# Mutations at a nanobody interface with *Staphylococcus simiae* phosphohexomutase

Target phosphohexomutase, possibly a single domain: MDIQLYLLKLLLQYNQKNPNVTPKEYNYQGQKFTEFVSNEFFTVYKLKVDGKFGYIKPNVYCLVSVIDGNGSVTIDNEKYNIEKGQHFILTNDDKTITFKGDIELIVSYA

Starting nanobody: EVQLVESGGGLVQAGGSLRLSCAASGRTFSRYDFGWFRQAPGKERTFVARIAHILGIMYYADSVKGRFTISRDNAKNTVYLQMNSLKPEDTAIYYCAAKEGGEDSDDFDYWGQGTQVTVSS

Folding the sequences together gives this model.
């Protein structure tokens, strides 16, 4: 099952039910985050990476969509080139995540 | 405002494990950053671990990396600290703390009463 497509469908349905809820904007660790939804069931962010952003991920599956730009992601010392239009999963066991480049991402998890 | 109640402390042999729980009540749990801090006798309270609202980003003090794991369960309004490979120097009162998410601040606004962890040789 393509969980990214499922989460995108839920986001669209959520926005229709809550038309007066606007996305929240954060500047966190030098990066811009747009929070579309965050509740007890799922969370969806847009993350704009400007140069480099690394973090220690909690033990959850994350779906990542590259919606603009290109660069790389390093997952526990394994580097992967990424570009607009690509989708991938960060598994529960993937802990140290580093994005490099000028990239816009959708990141979602439950 | 949010109220925090820690549990799960106790006496454990060096090399053992404990899991601390922090039950949170009050406002929306999912929008808070949570942290664990500890205070050994006669010392200042020090940072142990934090889990952020944004992406669930986790931070650890160097002294606990690889041994301790912070986690949160938004459905249960609970934060956990799994402590493995415990050492006598981990002996302290452990405090749960919370602040509103979205900032890179080290200042936590809400604090629990603490739970004692004692690690014997």
């Amino acid at each position: 099952m393509d969980i990214q497509l499922y989460l995108l469908k839920l986001l669209l349905q959520y926005n229709q039910k809550n038309p007066n809820v606007t996305p929240k904007e954060y500047n966190y660790q030098g990066q811009k985050f747009t929070e579309f939804v965050s509740n007890e069931f799922f969370t969806v962010y847009k993350l704009k990476v400007d140069g480099k952003f690394g973090y220690i991920k909690p033990n959850v599956y994350c779906l990542v969509s590259v919606i603009d730009g290109n660069g790389s992601v390093t997952i526990d010392n394994e580097k992967y080139n990424i570009e607009k239009g690509q989708h991938f999963i960060l598994t529960n066991d993937d802990k140290t995540i580093t994005f490099k480049g000028d990239i816009e991402l959708i990141v979602s998890y439950a | 405002e949010v109220q925090l109640v820690e549990s799960g402390g106790g006496l454990v042999q060096a090399g053992g494990s404990l899991r601390l729980s922090c039950a949170a009540s009050g406002r929306t749990f999912s929008r808070y950053d949570f942290g664990w801090f500890r205070q050994a006798p006669g010392k200042e309270r020090t940072f142990v671990a934090r889990i952020a609202h944004i992406l669930g980003i986790m931070y650890y003090a160097d002294s606990v990396k690889g041994r301790f794991t912070i986690s949160r369960d938004n459905a249960k309004n609970t934060v956990y600290l799994q402590m493995n490979s415990l050492k006598p120097e981990d002996t302290a009162i452990y405090y749960c703390a919370a602040k509103e998410g979205g900032e890179d601040s080290d200042d936590f606004d809400y604090w629990g009463q603490g739970t004692q962890v004692t690690v014997s040789s």

The site lies mainly on β-strands. It includes the target's aromatic Tyr26, Tyr28, Phe33, Tyr45, Phe53 and Tyr55, aliphatic Leu47, Ile56 and Val107, and charged Lys24 and Glu35. Target loops contribute Gln29, Lys57 and Pro58.

All structures and binding effects described here are computed predictions, not laboratory measurements. Numbering is sequential along each chain, and residues belong to the nanobody unless marked as the target's. Each step mutates the template, the best design so far.

## Step 1: Gly56→Ala, Ile57→Leu, Gly102→Asn

In CDR2, Ile57 rests against target Tyr28 and Tyr55, while Gly56 and CDR3's Gly102 only graze the surface. Modeling suggests that the three mutations greatly loosen binding. No reliable complex emerges, so contacts cannot show which is responsible.

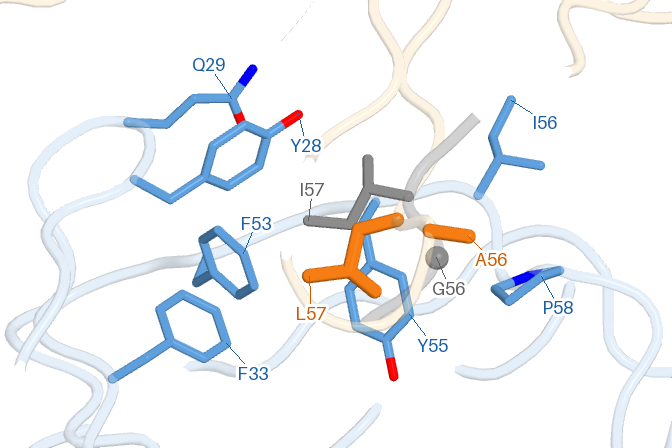
Ile57→Leu and Gly56→Ala near target Tyr28, Tyr55 and Ile56, with old side chains gray, new ones orange and target residues blue. The close-ups each come from a single predicted structure, whose polar contacts are dashed; the discussion ignores those that don't recur across predictions.

## Step 2: Tyr59→His

Tyr59 in CDR2 hydrogen-bonds to target Tyr28 and Gln29 and leans on the latter. Histidine leaves predicted binding about the same, and the template stands. His59 keeps only the bond to target Gln29, while Ile54 gains contact with target Tyr45, perhaps compensating.

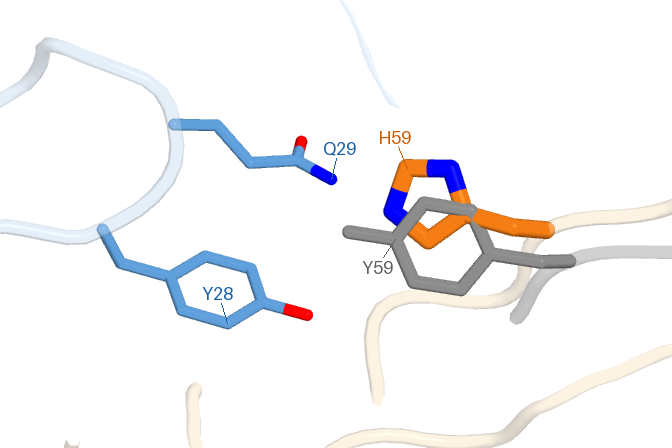
Tyr59→His beside target Tyr28 and Gln29.

## Step 3: Arg31→Tyr, Ala52→Tyr, Tyr59→Phe

Arg31 in CDR1 forms a salt bridge with target Glu35 and lies against the like-charged target Lys24. Ala52 brushes target Tyr28, a hydrogen-bond partner of Tyr59. The mutated sequence is predicted to bind far more loosely. Its placement is uncertain, but lost polar bonds or crowding at position 52 could contribute.

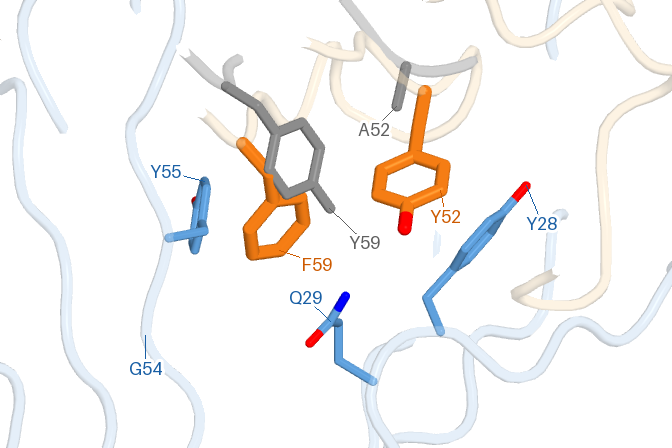
Tyr59→Phe and Ala52→Tyr with target Tyr28, Gln29 and Tyr55.

## Step 4: Leu55→Val, Glu103→Met, Asp104→Thr

Leu55 in CDR2 sits in a pocket of target Phe33, Tyr45, Phe53, Tyr55 and Val107. In CDR3, Glu103 skims target Tyr28, while Asp104 contacts target Tyr28 and Gln29, bonding to the latter's backbone. Together, the mutations appear to hurt modeled binding badly. No dependable pose results; an underfilled pocket is one possible cause.

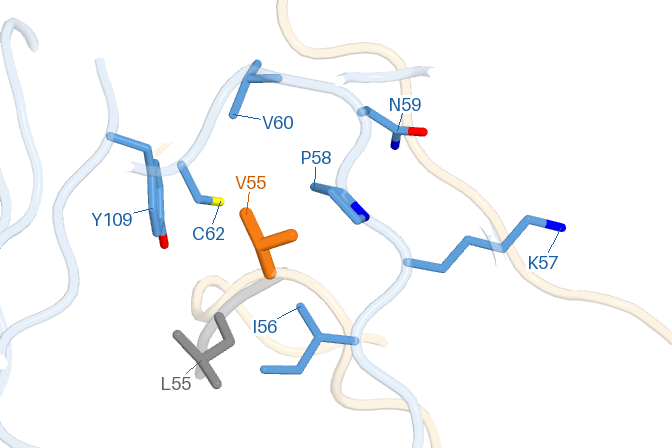
Leu55→Val with target Ile56, Pro58 and Tyr109.

## Step 5: Met58→Leu

Met58 in CDR2 lies against target Ile56 and Pro58, sharing a backbone-to-backbone hydrogen bond with the former. The leucine variant far outperforms the template in predicted binding and replaces it. Leu58 keeps these contacts and also reaches target Lys57. Its branched, less flexible side chain may fit this surface more snugly and steady the backbone pairing.

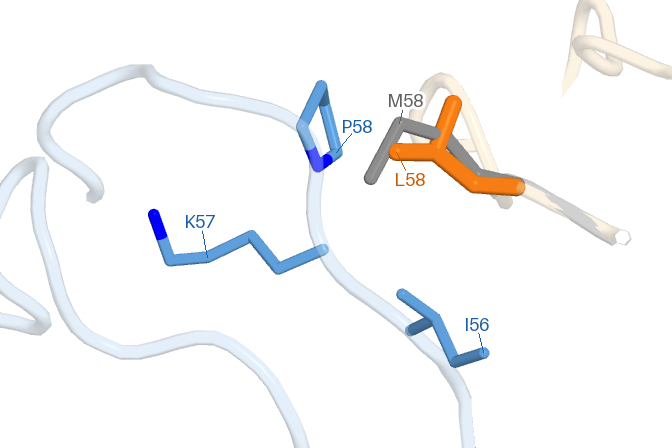
Met58→Leu beside target Ile56, Lys57 and Pro58.

## Step 6: Leu55→His, Ile57→Phe, Gly102→Trp

Leu55 occupies the aromatic pocket, Ile57 meets target Tyr28 and Tyr55, and Gly102 is peripheral. The computation points to much weaker binding and finds no convincing arrangement. Burying a polar histidine or adding bulk at the other positions may be costly, but the effects are inseparable.

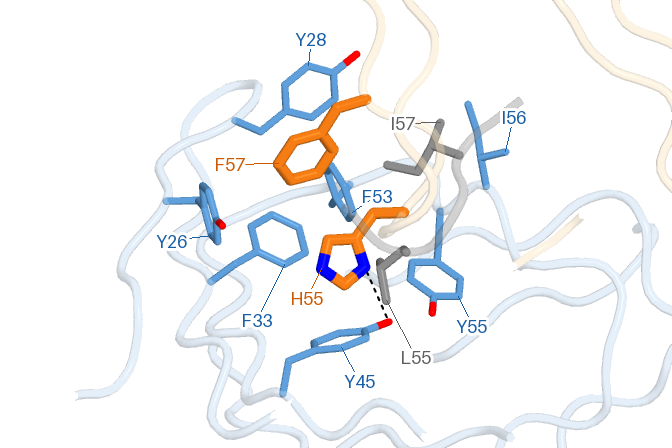
Leu55→His and Ile57→Phe among target Tyr28, Phe33, Tyr45 and Tyr55.

## Step 7: His53→Tyr, Leu55→Phe, Tyr59→His

His53 in CDR2 hydrogen-bonds to target Glu35 and, through its backbone, to target Tyr45. Leu55 sits in the pocket, and Tyr59 bonds to target Tyr28 and Gln29. This combination helps predicted binding and becomes the template.

Tyr53 retains the bond to target Glu35 and adds packing against target Tyr26. Phe55 keeps the pocket contacts, reaches target Leu47 and now supplies the backbone bond to target Tyr45. His59 preserves its predecessor's hydrogen bonds, while Ala52 and framework Tyr60 settle against target Tyr28 and Ile56, respectively. Fuller aromatic packing plausibly helps, though this step isolates no single mutation.

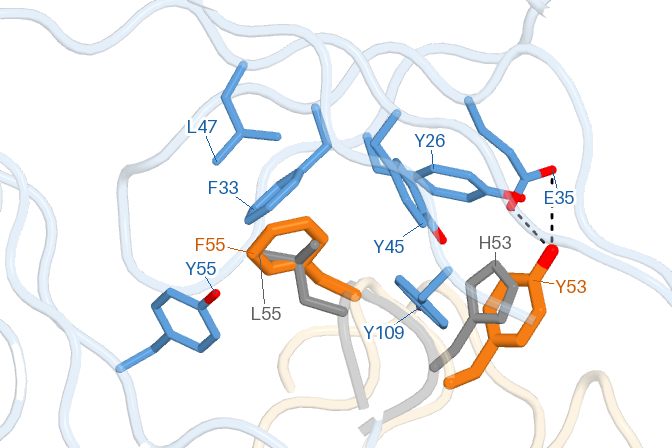
Leu55→Phe and His53→Tyr among target Tyr26, Glu35, Tyr45 and Leu47.

## Step 8: Leu58→Gln

Leu58 covers target Ile56, Lys57 and Pro58. The sequence containing glutamine is expected to bind more loosely. Gln58 keeps the backbone pairing but packs only against target Ile56. Phe55 loses its bond to target Tyr45, although Arg31 gains one to target Tyr26. A polar amide probably suits this patch less well than leucine's hydrocarbon.

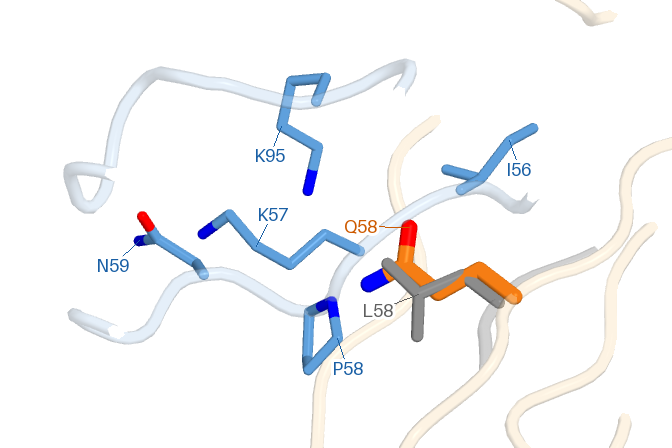
Leu58→Gln near target Ile56, Lys57 and Pro58.

## Step 9: Leu58→Phe

Phenylalanine replaces the same leucine over target Ile56, Lys57 and Pro58. Predicted binding suffers greatly, and the nanobody cannot be placed reliably. Hydrophobicity alone seems insufficient, perhaps because a rigid ring is too large beside the paired backbones.

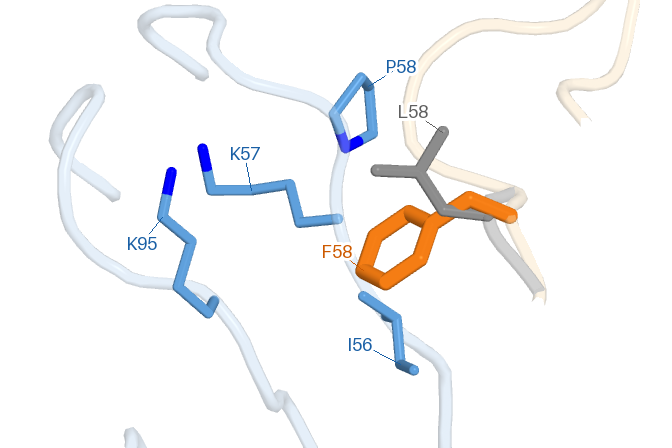
Leu58→Phe, superimposed on the template's pose, near target Ile56, Lys57 and Pro58.

## Step 10: His59→Tyr

His59 hydrogen-bonds to target Tyr28 and Gln29. With tyrosine restored, the nanobody underperforms the template in the model. Tyr59 keeps these bonds and adds packing against target Gln29, so contacts do not explain the loss. Since the two residues performed alike in step 2, the preference may depend on the mutations adopted since.

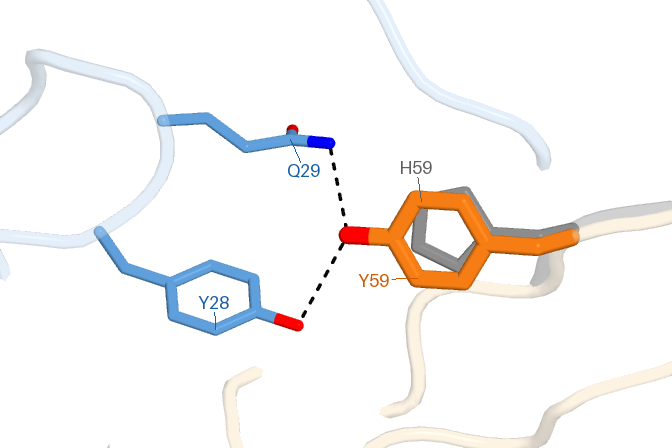
His59→Tyr beside target Tyr28 and Gln29.

## Step 11: Ile57→Asn

Ile57 nestles against target Tyr28 and Tyr55. The modeled complex suggests that asparagine loosens binding sharply. Asn57 still touches both rings and adds hydrogen bonds to target Tyr28 and the backbone of target Ile56. However, target Tyr28 loses its packing with Ala52 and its bond to His59. Target Tyr45 gains packing with Tyr53 and Ile54, and its hydrogen bond shifts from Phe55 to Tyr53. The new bonds probably fail to repay the cost of stripping water from an amide.

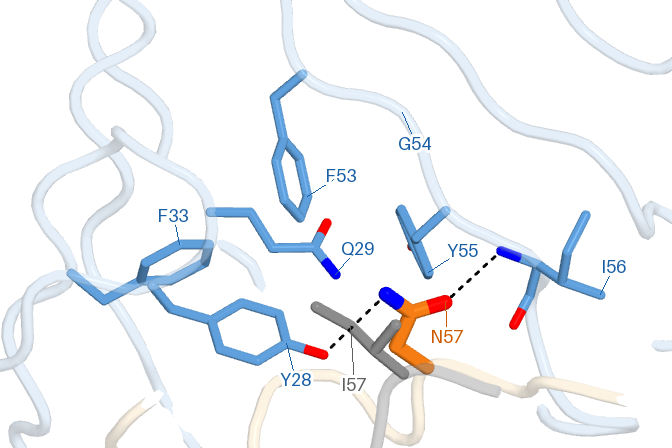
Ile57→Asn with target Tyr28, Tyr55 and Ile56.

## Step 12: Glu103→Asp

Glu103 makes only glancing contact with target Tyr28. Shortening it has little predicted effect on binding, and the template is retained. Asp103 grazes target Asn27 and Tyr28, while His59 loses its bond to target Gln29. This peripheral position likely tolerates a swap that preserves charge.

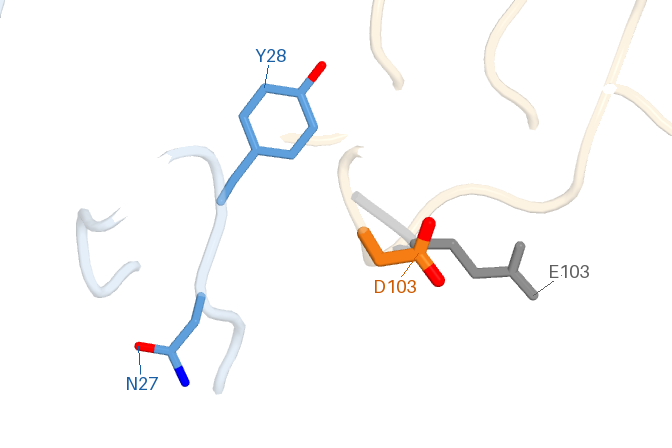
Glu103→Asp near target Asn27 and Tyr28.

## Step 13: Tyr53→Thr, Ile57→Leu, His59→Leu

Tyr53 engages target Tyr26 and Glu35, Ile57 meets target Tyr28 and Tyr55, and His59 bonds to target Tyr28 and Gln29. The triple mutant is computed to bind far more weakly, with no trustworthy pose. Lost aromatic packing, altered branching and lost hydrogen bonds are all candidate causes.

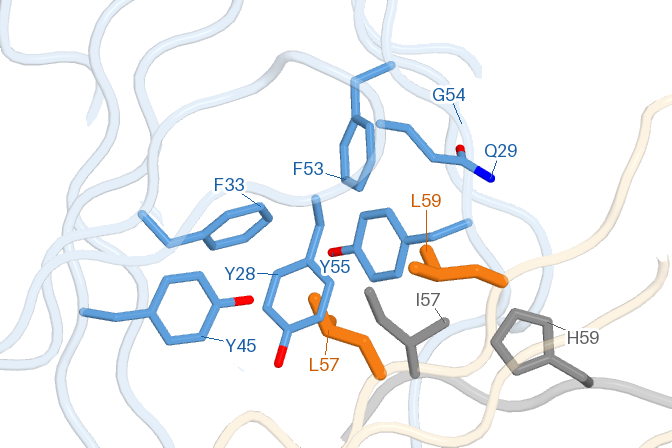
Ile57→Leu and His59→Leu with target Tyr28, Gln29 and Tyr55.

## Step 14: Phe55→Val

Phe55 spans the aromatic pocket, reaching target Leu47 and Val107. Valine appears highly damaging to predicted binding, and no credible complex forms. This short, β-branched residue probably cannot fill the space that leucine or phenylalanine occupies, which may also bear on step 4.

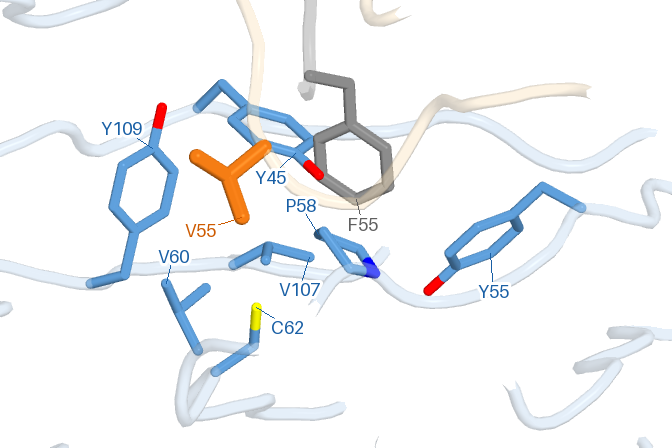
Phe55→Val with target Tyr45, Tyr55 and Val107.

## Step 15: Ile57→Val, His59→Tyr, Gly102→Met

Ile57 and His59 both engage target Tyr28, along with target Tyr55 and Gln29, respectively, while Gly102 scarcely reaches target Tyr26. The variant falls far below the template in predicted binding and lacks a well-defined pose. His59→Tyr is unfavorable alone in step 10; the other mutations' shares are unknown.

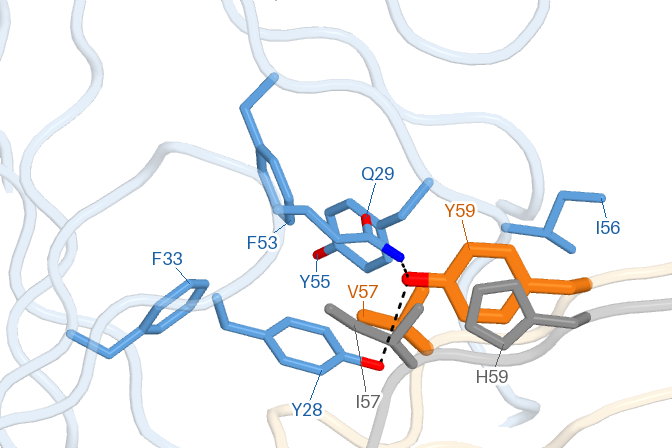
Ile57→Val and His59→Tyr near target Tyr28, Gln29 and Tyr55.

## Step 16: Leu58→Trp

Leu58 lies along target Ile56, Lys57 and Pro58. Modeling indicates that tryptophan greatly loosens binding, leaving the docking unresolved. As with phenylalanine, the ring may be too bulky here.

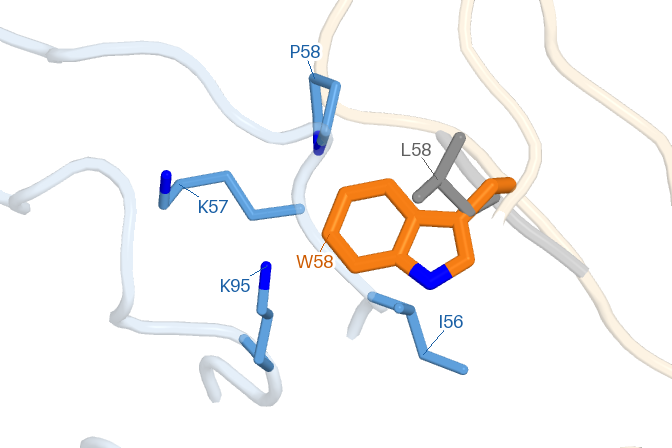
Leu58→Trp, superimposed on the template's pose, near target Ile56, Lys57 and Pro58.

## Final design: His53→Tyr, Leu55→Phe, Met58→Leu, Tyr59→His

The best design combines the mutations of steps 5 and 7, all in CDR2. Its interface is modeled with confidence, and its predicted binding is far better than the starting nanobody's.

Final sequence: EVQLVESGGGLVQAGGSLRLSCAASGRTFSRYDFGWFRQAPGKERTFVARIAYIFGILHYADSVKGRFTISRDNAKNTVYLQMNSLKPEDTAIYYCAAKEGGEDSDDFDYWGQGTQVTVSS

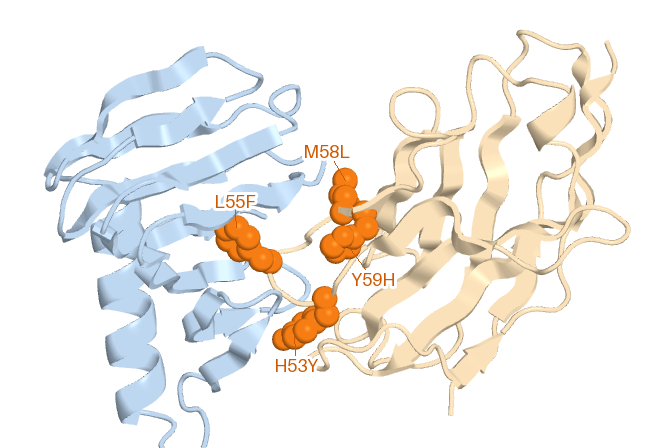
The final complex, with the target pale blue, the nanobody pale orange and the mutated side chains as orange spheres.

## What the target favors

The predictions favor an interface carried by CDR2. Position 55 suits a large hydrophobic side chain, with phenylalanine filling the pocket in the best design. Position 57 favors isoleucine against target Tyr28 and Tyr55, although only asparagine is tested there alone. Position 58 favors leucine, aliphatic and moderate in size, beside the backbone pairing with target Ile56.

Around this core, the favored design places hydrogen-bonding rings: Tyr53 toward target Tyr26 and Glu35, and His59 toward target Tyr28 and Gln29, where Asp104 adds support from CDR3.

The predictions argue against valine at 55, polar amides at 57 or 58, aromatic bulk at 58 and, in the final background, tyrosine at 59. At the core, they appear to reward a close nonpolar fit over additional hydrogen bonds.